Engineer: The target is a bacterial PIN domain-containing protein: MNIIIDTHIFLWLLNGPSKIDKNYLQYLENTDNNIYLSSMSMVELIIKSSIGKLKVDFDIEQAANTMGLQVMPFDSKDALQLSKLPLHHKDPFDRMIIAQTISKNYSLISDDSKFKQYTANDLKLL

The starting binder is a nanobody: EVQLQESGGGLVQAGGSLRLSCAASGRTLTAPIMGWFRQAPGKEREFVAEINRYIGNTYYADSVKGRFTISRDNAKNTVYLQMNSLKPEDTAVYYCAALRAGSEDYGYWGQGTQVTVSS

Predicted complex (target, then binder):
């Protein structure tokens, strides 16, 4: 299956792996699954680092490549899907990642309970 | 399903050098932290060094700091322990280990490789 991880799961895999829910490990460890990182996660990290909200002292693209993640560009079809999302919460990066997941018909790994609200909009939340 | 295989152990004179290798196989996405432990006869297993394979951070036990260097080759899925200025007290079985995501403990272990430092 094709799986997108959110920004939070990406950071935990990098530097806080004990925090990953064991139910996600069976998906992440399965070599038949393709694991993707949204380019919007990269934008989120870069912006938050530039305004002092996060310390990002590593090469994000190089880390993703070393992890075996494929970076997925956010495209116009993903943007059109975003316009159809209800406003259940306000984080624009979360909403962009959710929209991309729906647009690509992929599955999403996230520990954010607010994402469950989007399963009514065809979000495949694992 | 991470499997670890150590190599490079052996007999070396005090003051000498040795390089240990640990090859990881399987999907390692959920095992960013790898490390080395050692166990001398009649002693508890002790931490030696660890590395985060993705971002490069390293940590060392005080007893080896400045003498040992942990490094990585991500293309080969391999972690190295360069041991310099070896002492008889460094004699032990050296184990490679990996921290599995979802746990605070090292959950993957190799079989061990013997390092013997003669005086």
């Amino acid at each position: 299956m094709n799986i997108i991880i959110d920004t939070h799961i990406f950071l935990w895999l990098l530097n806080g792996p004990s925090k990953i829910d064991k139910n996600y490990l069976q998906y992440l460890e399965n070599t038949d699954n393709n694991i993707y990182l949204s380019s919007m996660s990269m934008v989120e990290l870069i912006i938050k680092s530039s305004i002092g909200k996060l310390k990002v002292d590593f090469d994000i693209e190089q880390a993703a490549n070393t992890m075996g993640l494929q970076v997925m560009p956010f495209d116009s079809k993903d943007a059109l899907q975003l316009s159809k999302l209800p406003l259940h919460h306000k984080d624009p990066f979360d909403r962009m990642i959710i929209a991309q997941t729906i647009s690509k018909n992929y599955s999403l790994i996230s520990d954010d309970s607010k994402f469950k609200q989007y399963t009514a909009n065809d979000l495949k939340l694992l | 399903e991470v499997q670890l295989q150590e190599s490079g152990g052996g007999l070396v004179q005090a003051g000498g050098s040795l390089r240990l290798s640990c090859a990881a196989s399987g999907r390692t996405l959920t095992a960013p932290i790898m490390g080395w432990f050692r166990q001398a006869p009649g002693k508890e297993r002790e931490f030696v060094a660890e590395i985060n394979r993705y971002i490069g951070n390293t940590y060392y036990a005080d007893s080896v700091k400045g003498r040992f260097t942990i490094s990585r080759d991500n293309a080969k899925n391999t972690v190295y322990l360069q041991m310099n200025s070896l002492k008889p007290e460094d004699t032990a079985v050296y184990y490679c280990a990996a921290l599995r995501a979802g746990s605070e403990d090292y959950g993957y272990w190799g079989q061990g490789t013997q390092v013997t430092v003669s005086s």

Where does it sit?

Analyst: It covers a hydrophobic patch that includes target Leu13, Leu14, Leu28, Ile35 and Met67, along with the target's helical Glu29 and its loop around Pro17. Numbering is sequential along each chain, with no antibody scheme. All structures and binding outcomes here are computational estimates, not measurements.

Engineer: What does Tyr54Asn in CDR2 do?

Analyst: It is predicted to be neutral. Tyrosine lies against target Leu14, Thr66 and Met67, and the smaller asparagine loses only Thr66, so the ring appears dispensable. The parent sequence, meaning the best design so far, stays the same.

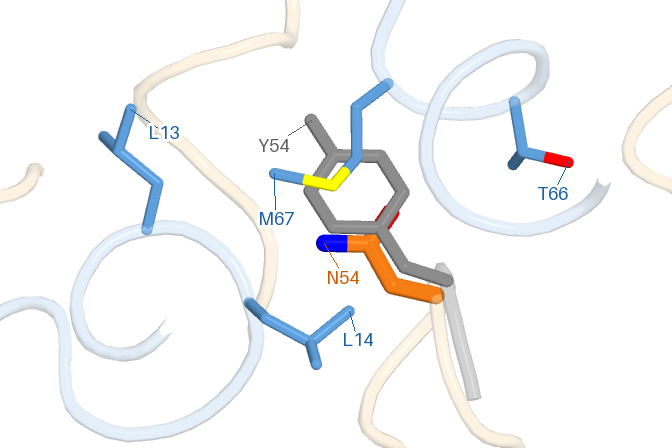
Tyr54Asn, with the old side chain gray, the new one orange, and target Leu13, Leu14, Thr66 and Met67 blue. Throughout, dashed lines are the polar contacts of just the one model drawn; the description keeps to bonds found in a majority of the models.

Engineer: And Glu104Gln in CDR3?

Analyst: Predicted affinity is about the same, so it is not kept. Either side chain only grazes target Ser18, suggesting the charge matters little. Binder Asn52 and Ile55 gain contacts with target Asn15, without evident benefit.

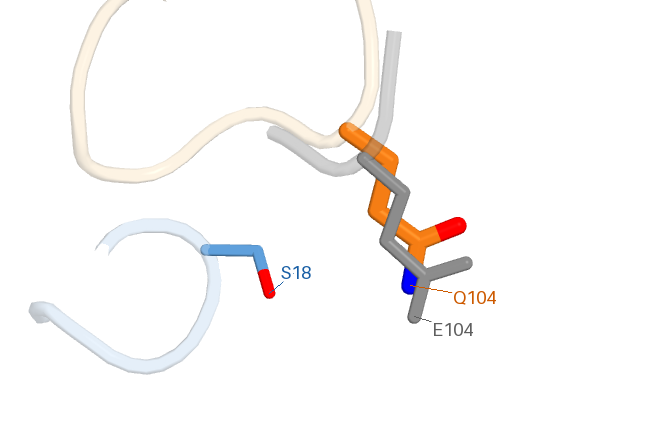
Glu104Gln beside target Ser18.

Engineer: What about Pro32Phe/Ala101Leu, in CDR1 and CDR3?

Analyst: The pair is expected to hurt. Both original residues rest against target Pro17, while the variant cannot be placed reliably. Added bulk may crowd that target loop, but neither change can be blamed individually.

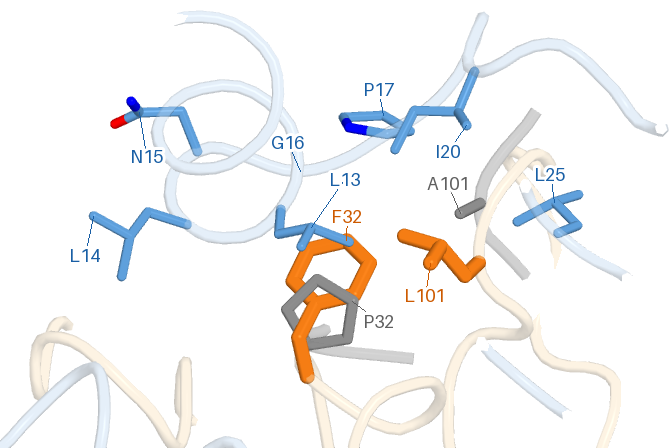
Pro32Phe/Ala101Leu with target Leu13 through Pro17, Ile20 and Leu25.

Engineer: How does Ala31Ile in CDR1 fare?

Analyst: It is predicted to be beneficial and joins the parent sequence. Neither alanine nor isoleucine touches the target consistently, so direct contacts do not explain the gain. Binder Arg100 now meets target Leu25, which could reflect an indirect effect on how the loops sit.

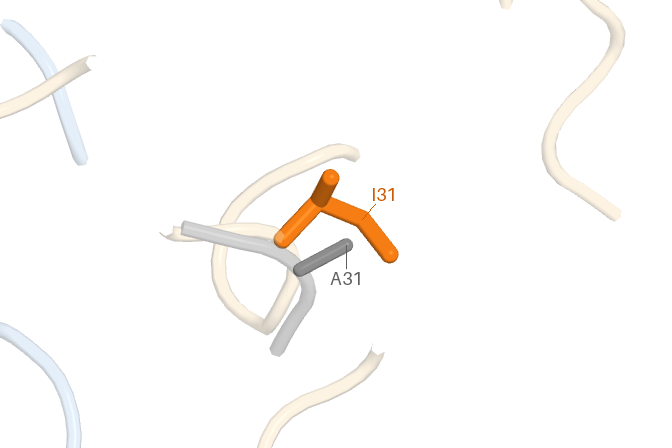
Ala31Ile, with no target residue near enough to draw.

Engineer: What about Leu29Asp in the same loop?

Analyst: Predicted affinity is far lower. Leucine nestles among target Leu13, Leu28, Ile35 and Leu69, and with aspartate no dependable binding arrangement emerges. The likely cost is stripping water from a charged group in a hydrocarbon pocket that offers it no partner.

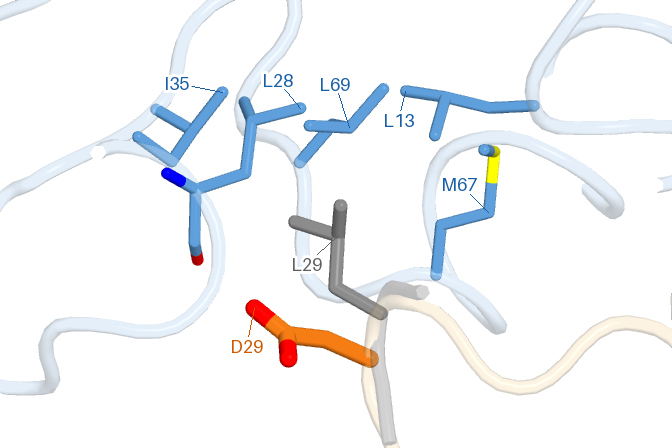
Leu29Asp overlaid on the parent's pose, among target Leu13, Leu28, Ile35, Met67 and Leu69.

Engineer: And Pro32Lys/Ala101Thr?

Analyst: This variant is predicted to be strongly deleterious. Proline leans on target Gly16, whereas lysine hydrogen-bonds to that backbone and touches target Leu14. Threonine trades alanine's glancing contacts for target Trp12. The new contacts do not explain the loss, though lost proline rigidity or crowding at binder position 101 might.

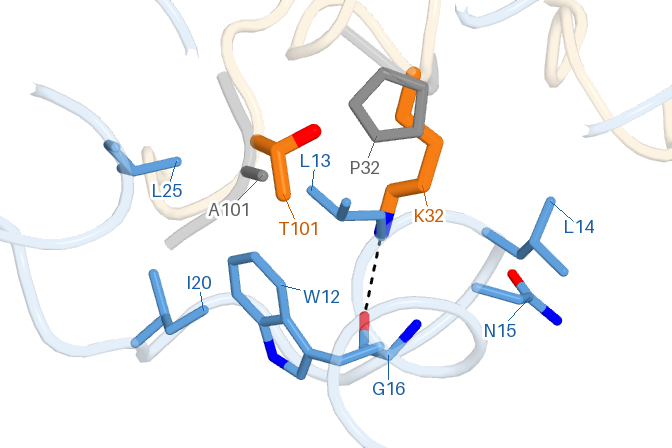
Pro32Lys/Ala101Thr with target Trp12 through Gly16, Ile20 and Leu25.

Engineer: What happens with Arg27Glu in CDR1?

Analyst: It is expected to hurt. Arginine donates hydrogen bonds to the backbone of target Leu28, Asn30 and Asn33 and lies along target Glu29 and Thr31. Glutamate cannot donate those bonds and retains only the contact with Glu29, a like charge. Binder Leu29 and Thr30 also lose target Leu28, suggesting that arginine holds its neighbours in place.

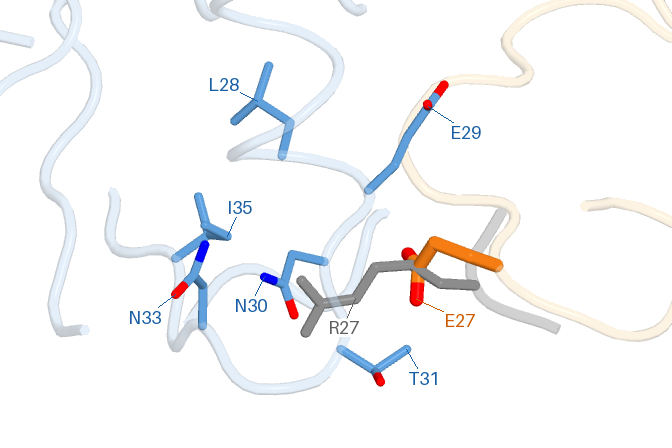
Arg27Glu beside target Leu28 through Thr31, Asn33 and Ile35.

Engineer: How about Arg27Ile/Arg100Tyr, spanning CDR1 and CDR3?

Analyst: Predicted affinity is lower than for the parent sequence. Isoleucine gives up the backbone bonds and makes no lasting contact. Tyr100 still touches target Leu25 and Glu29, but a hydrogen bond replaces arginine's salt bridge to Glu29. Either loss could be responsible.

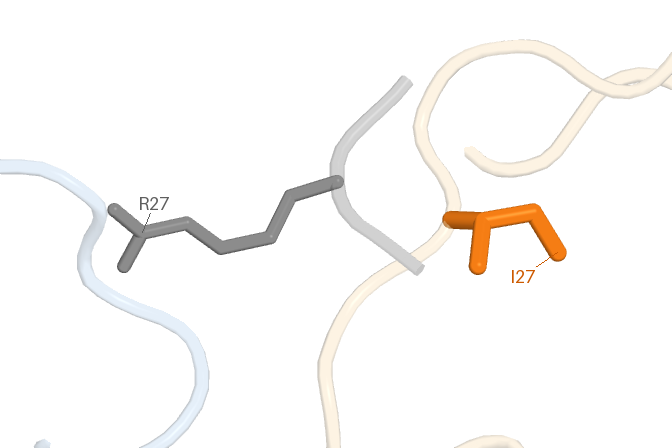
Arg27Ile, with the old binder overlaid on the new pose and no target residue near enough to draw.

Engineer: What does Gly102Leu in CDR3 do?

Analyst: It is expected to hurt badly. Glycine forms a backbone-to-backbone hydrogen bond with target Pro17. Leucine instead reaches target Lys22 and Leu25, and binder Arg100 loses its Leu25 contact. Having no side chain probably lets glycine bring the two backbones together.

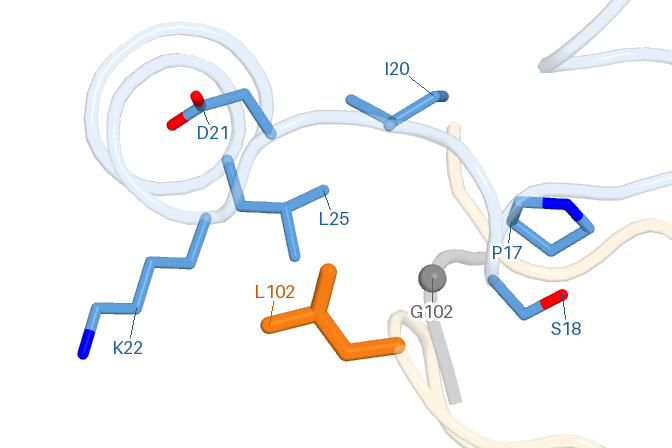
Gly102Leu near target Pro17, Ser18, Lys22 and Leu25.

Engineer: And Ile33Tyr in CDR1?

Analyst: The prediction is neutral, leaving the parent sequence unchanged. Isoleucine has no persistent target contact, while tyrosine hydrogen-bonds to target Asn15. That bond may merely replace one with water.

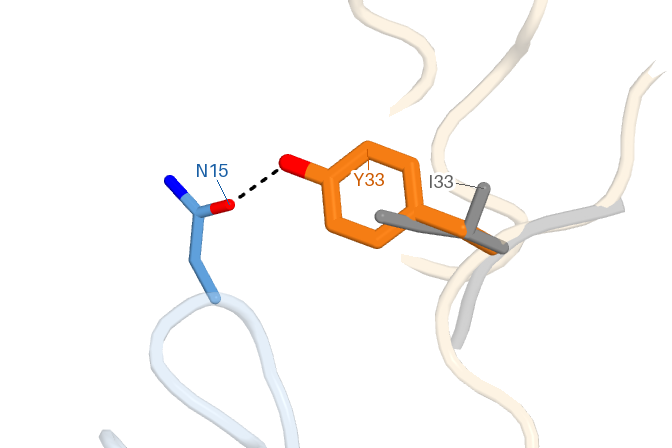
Ile33Tyr beside target Asn15.

Engineer: What about Thr30Arg/Pro32Val, both in CDR1?

Analyst: Together they give much lower predicted affinity. Threonine fits against target Leu25 and Leu28 and hydrogen-bonds to target Glu29. Arginine makes a salt bridge there but loses Leu28, and valine only skims target Gly16, where proline rests. The binder shifts, and its Arg27 loses its bonds to target Leu28 and Asn30. A new salt bridge apparently cannot make up for the disturbed fit.

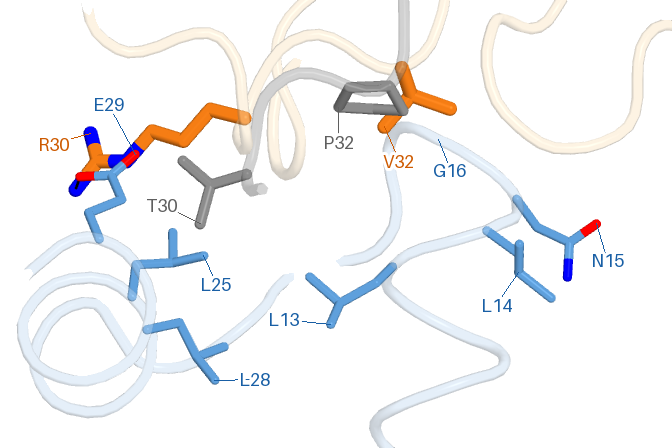
Thr30Arg/Pro32Val with target Leu13 through Gly16, Leu25, Leu28 and Glu29.

Engineer: How does Ala101Met do alone?

Analyst: It is predicted to be strongly deleterious. Alanine just brushes target Leu13, Gly16, Pro17, Ile20 and Leu25, while methionine presses against most of these and target Trp12. More hydrophobic contact looks attractive, but the space may be too tight to take a long side chain without strain.

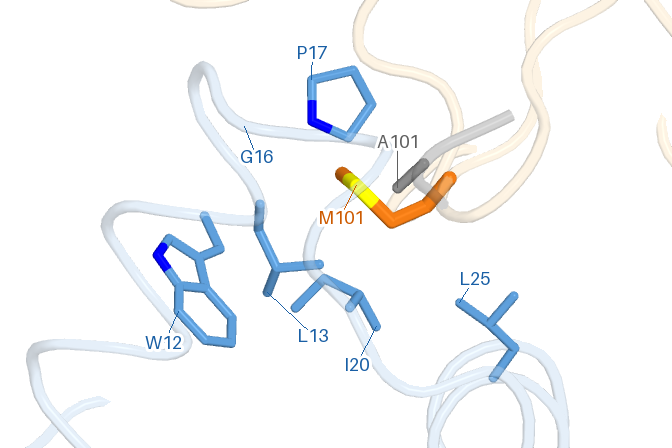
Ala101Met among target Trp12, Leu13, Gly16, Pro17, Ile20 and Leu25.

Engineer: And Ala101Leu/Gly102Leu?

Analyst: A large drop in affinity is predicted. Alanine and glycine sit close to target Pro17, whereas the double leucine variant has no trustworthy placement. This fits crowding, although Gly102Leu alone is already expected to hurt badly.

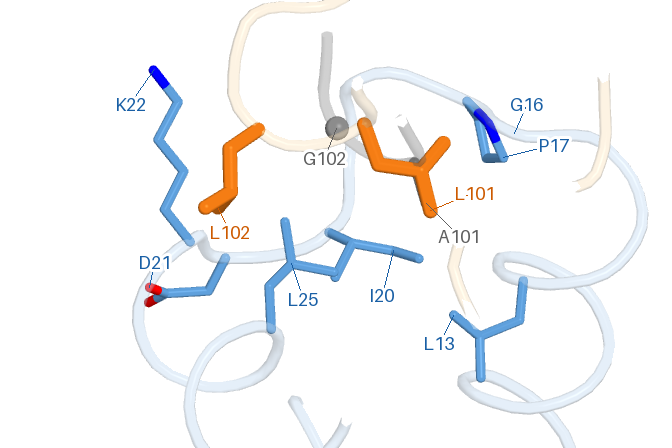
Ala101Leu/Gly102Leu overlaid on the parent's pose, near target Leu13, Pro17, Ile20, Lys22 and Leu25.

Engineer: What about Arg27Asn/Arg53Tyr, in CDR1 and CDR2?

Analyst: This pair is expected to hurt greatly. Asparagine can donate hydrogen bonds but seems too short to replace Arg27's, and only grazes target Leu28, Glu29 and Thr31. Tyr53 settles against target Thr66, which Arg53 hardly reaches. The lost bonds are a plausible cause, but the two effects cannot be separated.

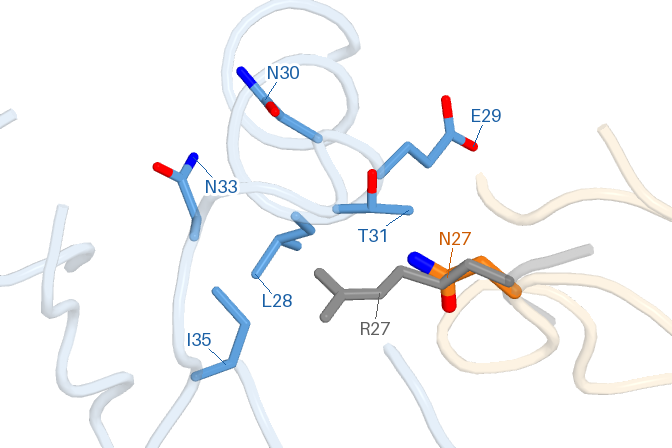
Arg27Asn beside target Leu28 through Thr31, Asn33 and Ile35.

Engineer: And Arg27His/Arg100His?

Analyst: The variant is predicted to be deleterious. Of arginine's backbone bonds, His27 retains only that to target Leu28, and binder Thr30 loses its contact with that leucine. His100 keeps target Leu25 but swaps the salt bridge with target Glu29 for a hydrogen bond. Shorter and mostly uncharged, histidine seems an incomplete substitute at one or both positions.

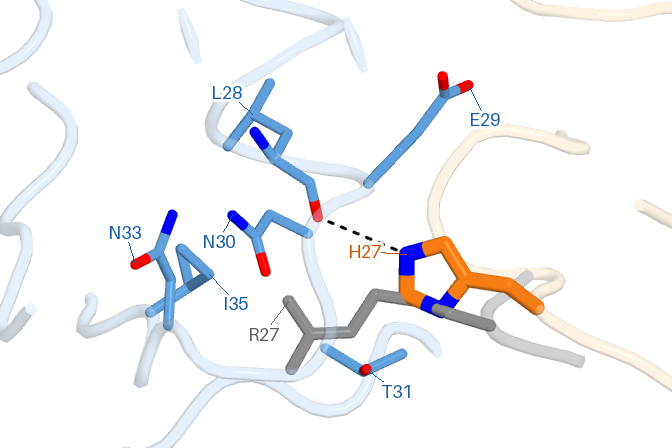
Arg27His beside target Leu28 through Thr31, Asn33 and Ile35.

Engineer: What does Tyr54Phe/Asn57Asp in CDR2 do?

Analyst: It is expected to help, and both changes enter the parent sequence. Phenylalanine keeps tyrosine's contacts with target Leu14, Thr66 and Met67 and adds target Leu13. Binder position 57 has no stable contact before or after. Dropping the hydroxyl may suit this hydrophobic patch, but Tyr54Asn's neutral prediction shows that polarity is tolerated, and Asp57 could contribute indirectly.

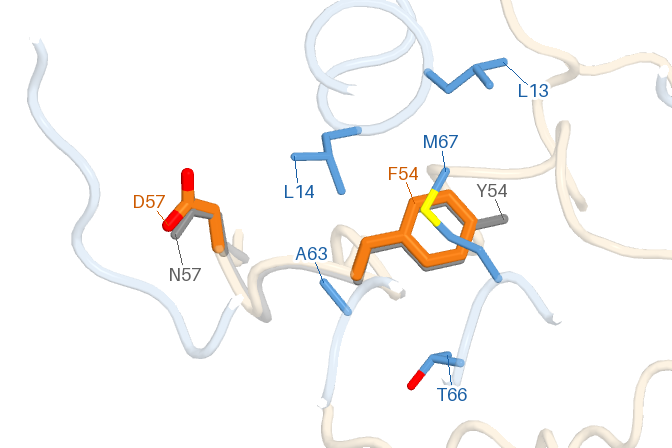
Tyr54Phe/Asn57Asp with target Leu13, Leu14, Ala63, Thr66 and Met67.

Engineer: How about Ala101Phe on that parent sequence?

Analyst: Predicted affinity is much lower. The ring lies against target Leu13, Pro17, Ile20 and Leu25, where alanine makes light contact at most. Meanwhile binder Pro32 loses target Asn15, and binder Arg100 loses target Leu25. Bulk here seems to push other contacts apart.

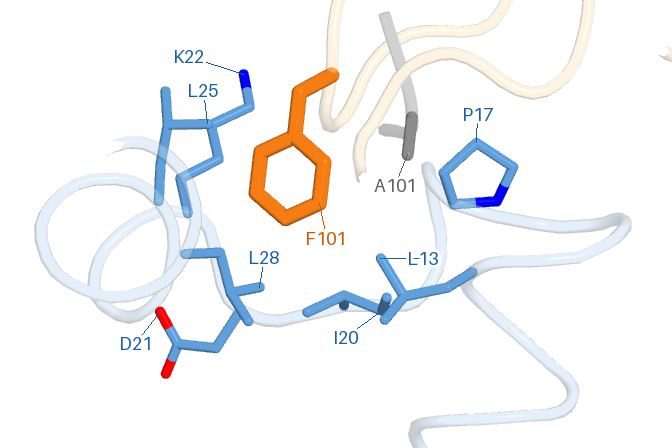
Ala101Phe among target Leu13, Pro17, Ile20, Leu25 and Leu28.

Engineer: Which design is best overall?

Analyst: Ala31Ile/Tyr54Phe/Asn57Asp has far higher predicted affinity than the start, with moderate confidence in its modelled interface. Its sequence is: EVQLQESGGGLVQAGGSLRLSCAASGRTLTIPIMGWFRQAPGKEREFVAEINRFIGDTYYADSVKGRFTISRDNAKNTVYLQMNSLKPEDTAVYYCAALRAGSEDYGYWGQGTQVTVSS

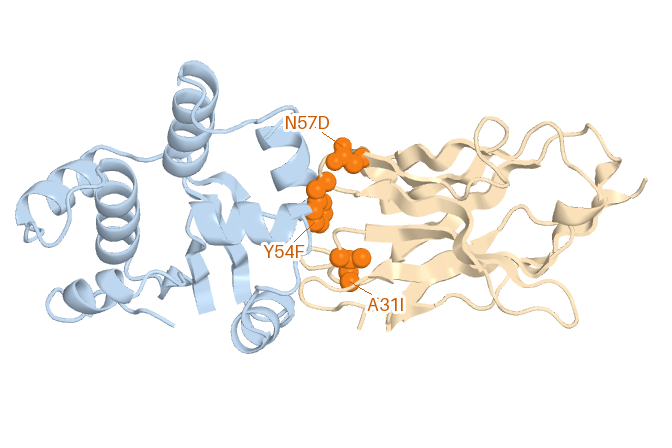
The final complex, with the target pale blue, the binder pale orange and the changed side chains as orange spheres.

Engineer: What does this target want from a binder?

Analyst: In CDR1, the predictions favor Arg27 as a long donor to the target backbone and Leu29 in the hydrophobic pocket. They support keeping compact Thr30 and Pro32, though those change only in pairs, and including Ile31, whose benefit appears indirect. In CDR2, they favor Phe54 on the hydrophobic patch, together with Asp57. In CDR3, they favor small Ala101 and Gly102 against the target's Pro17 loop and, on paired evidence, a positive Arg100 opposite target Glu29.

They argue against an acid at binder position 27 or 29, bulk at 101 or 102, and new side-chain contacts that come at the expense of backbone hydrogen bonds.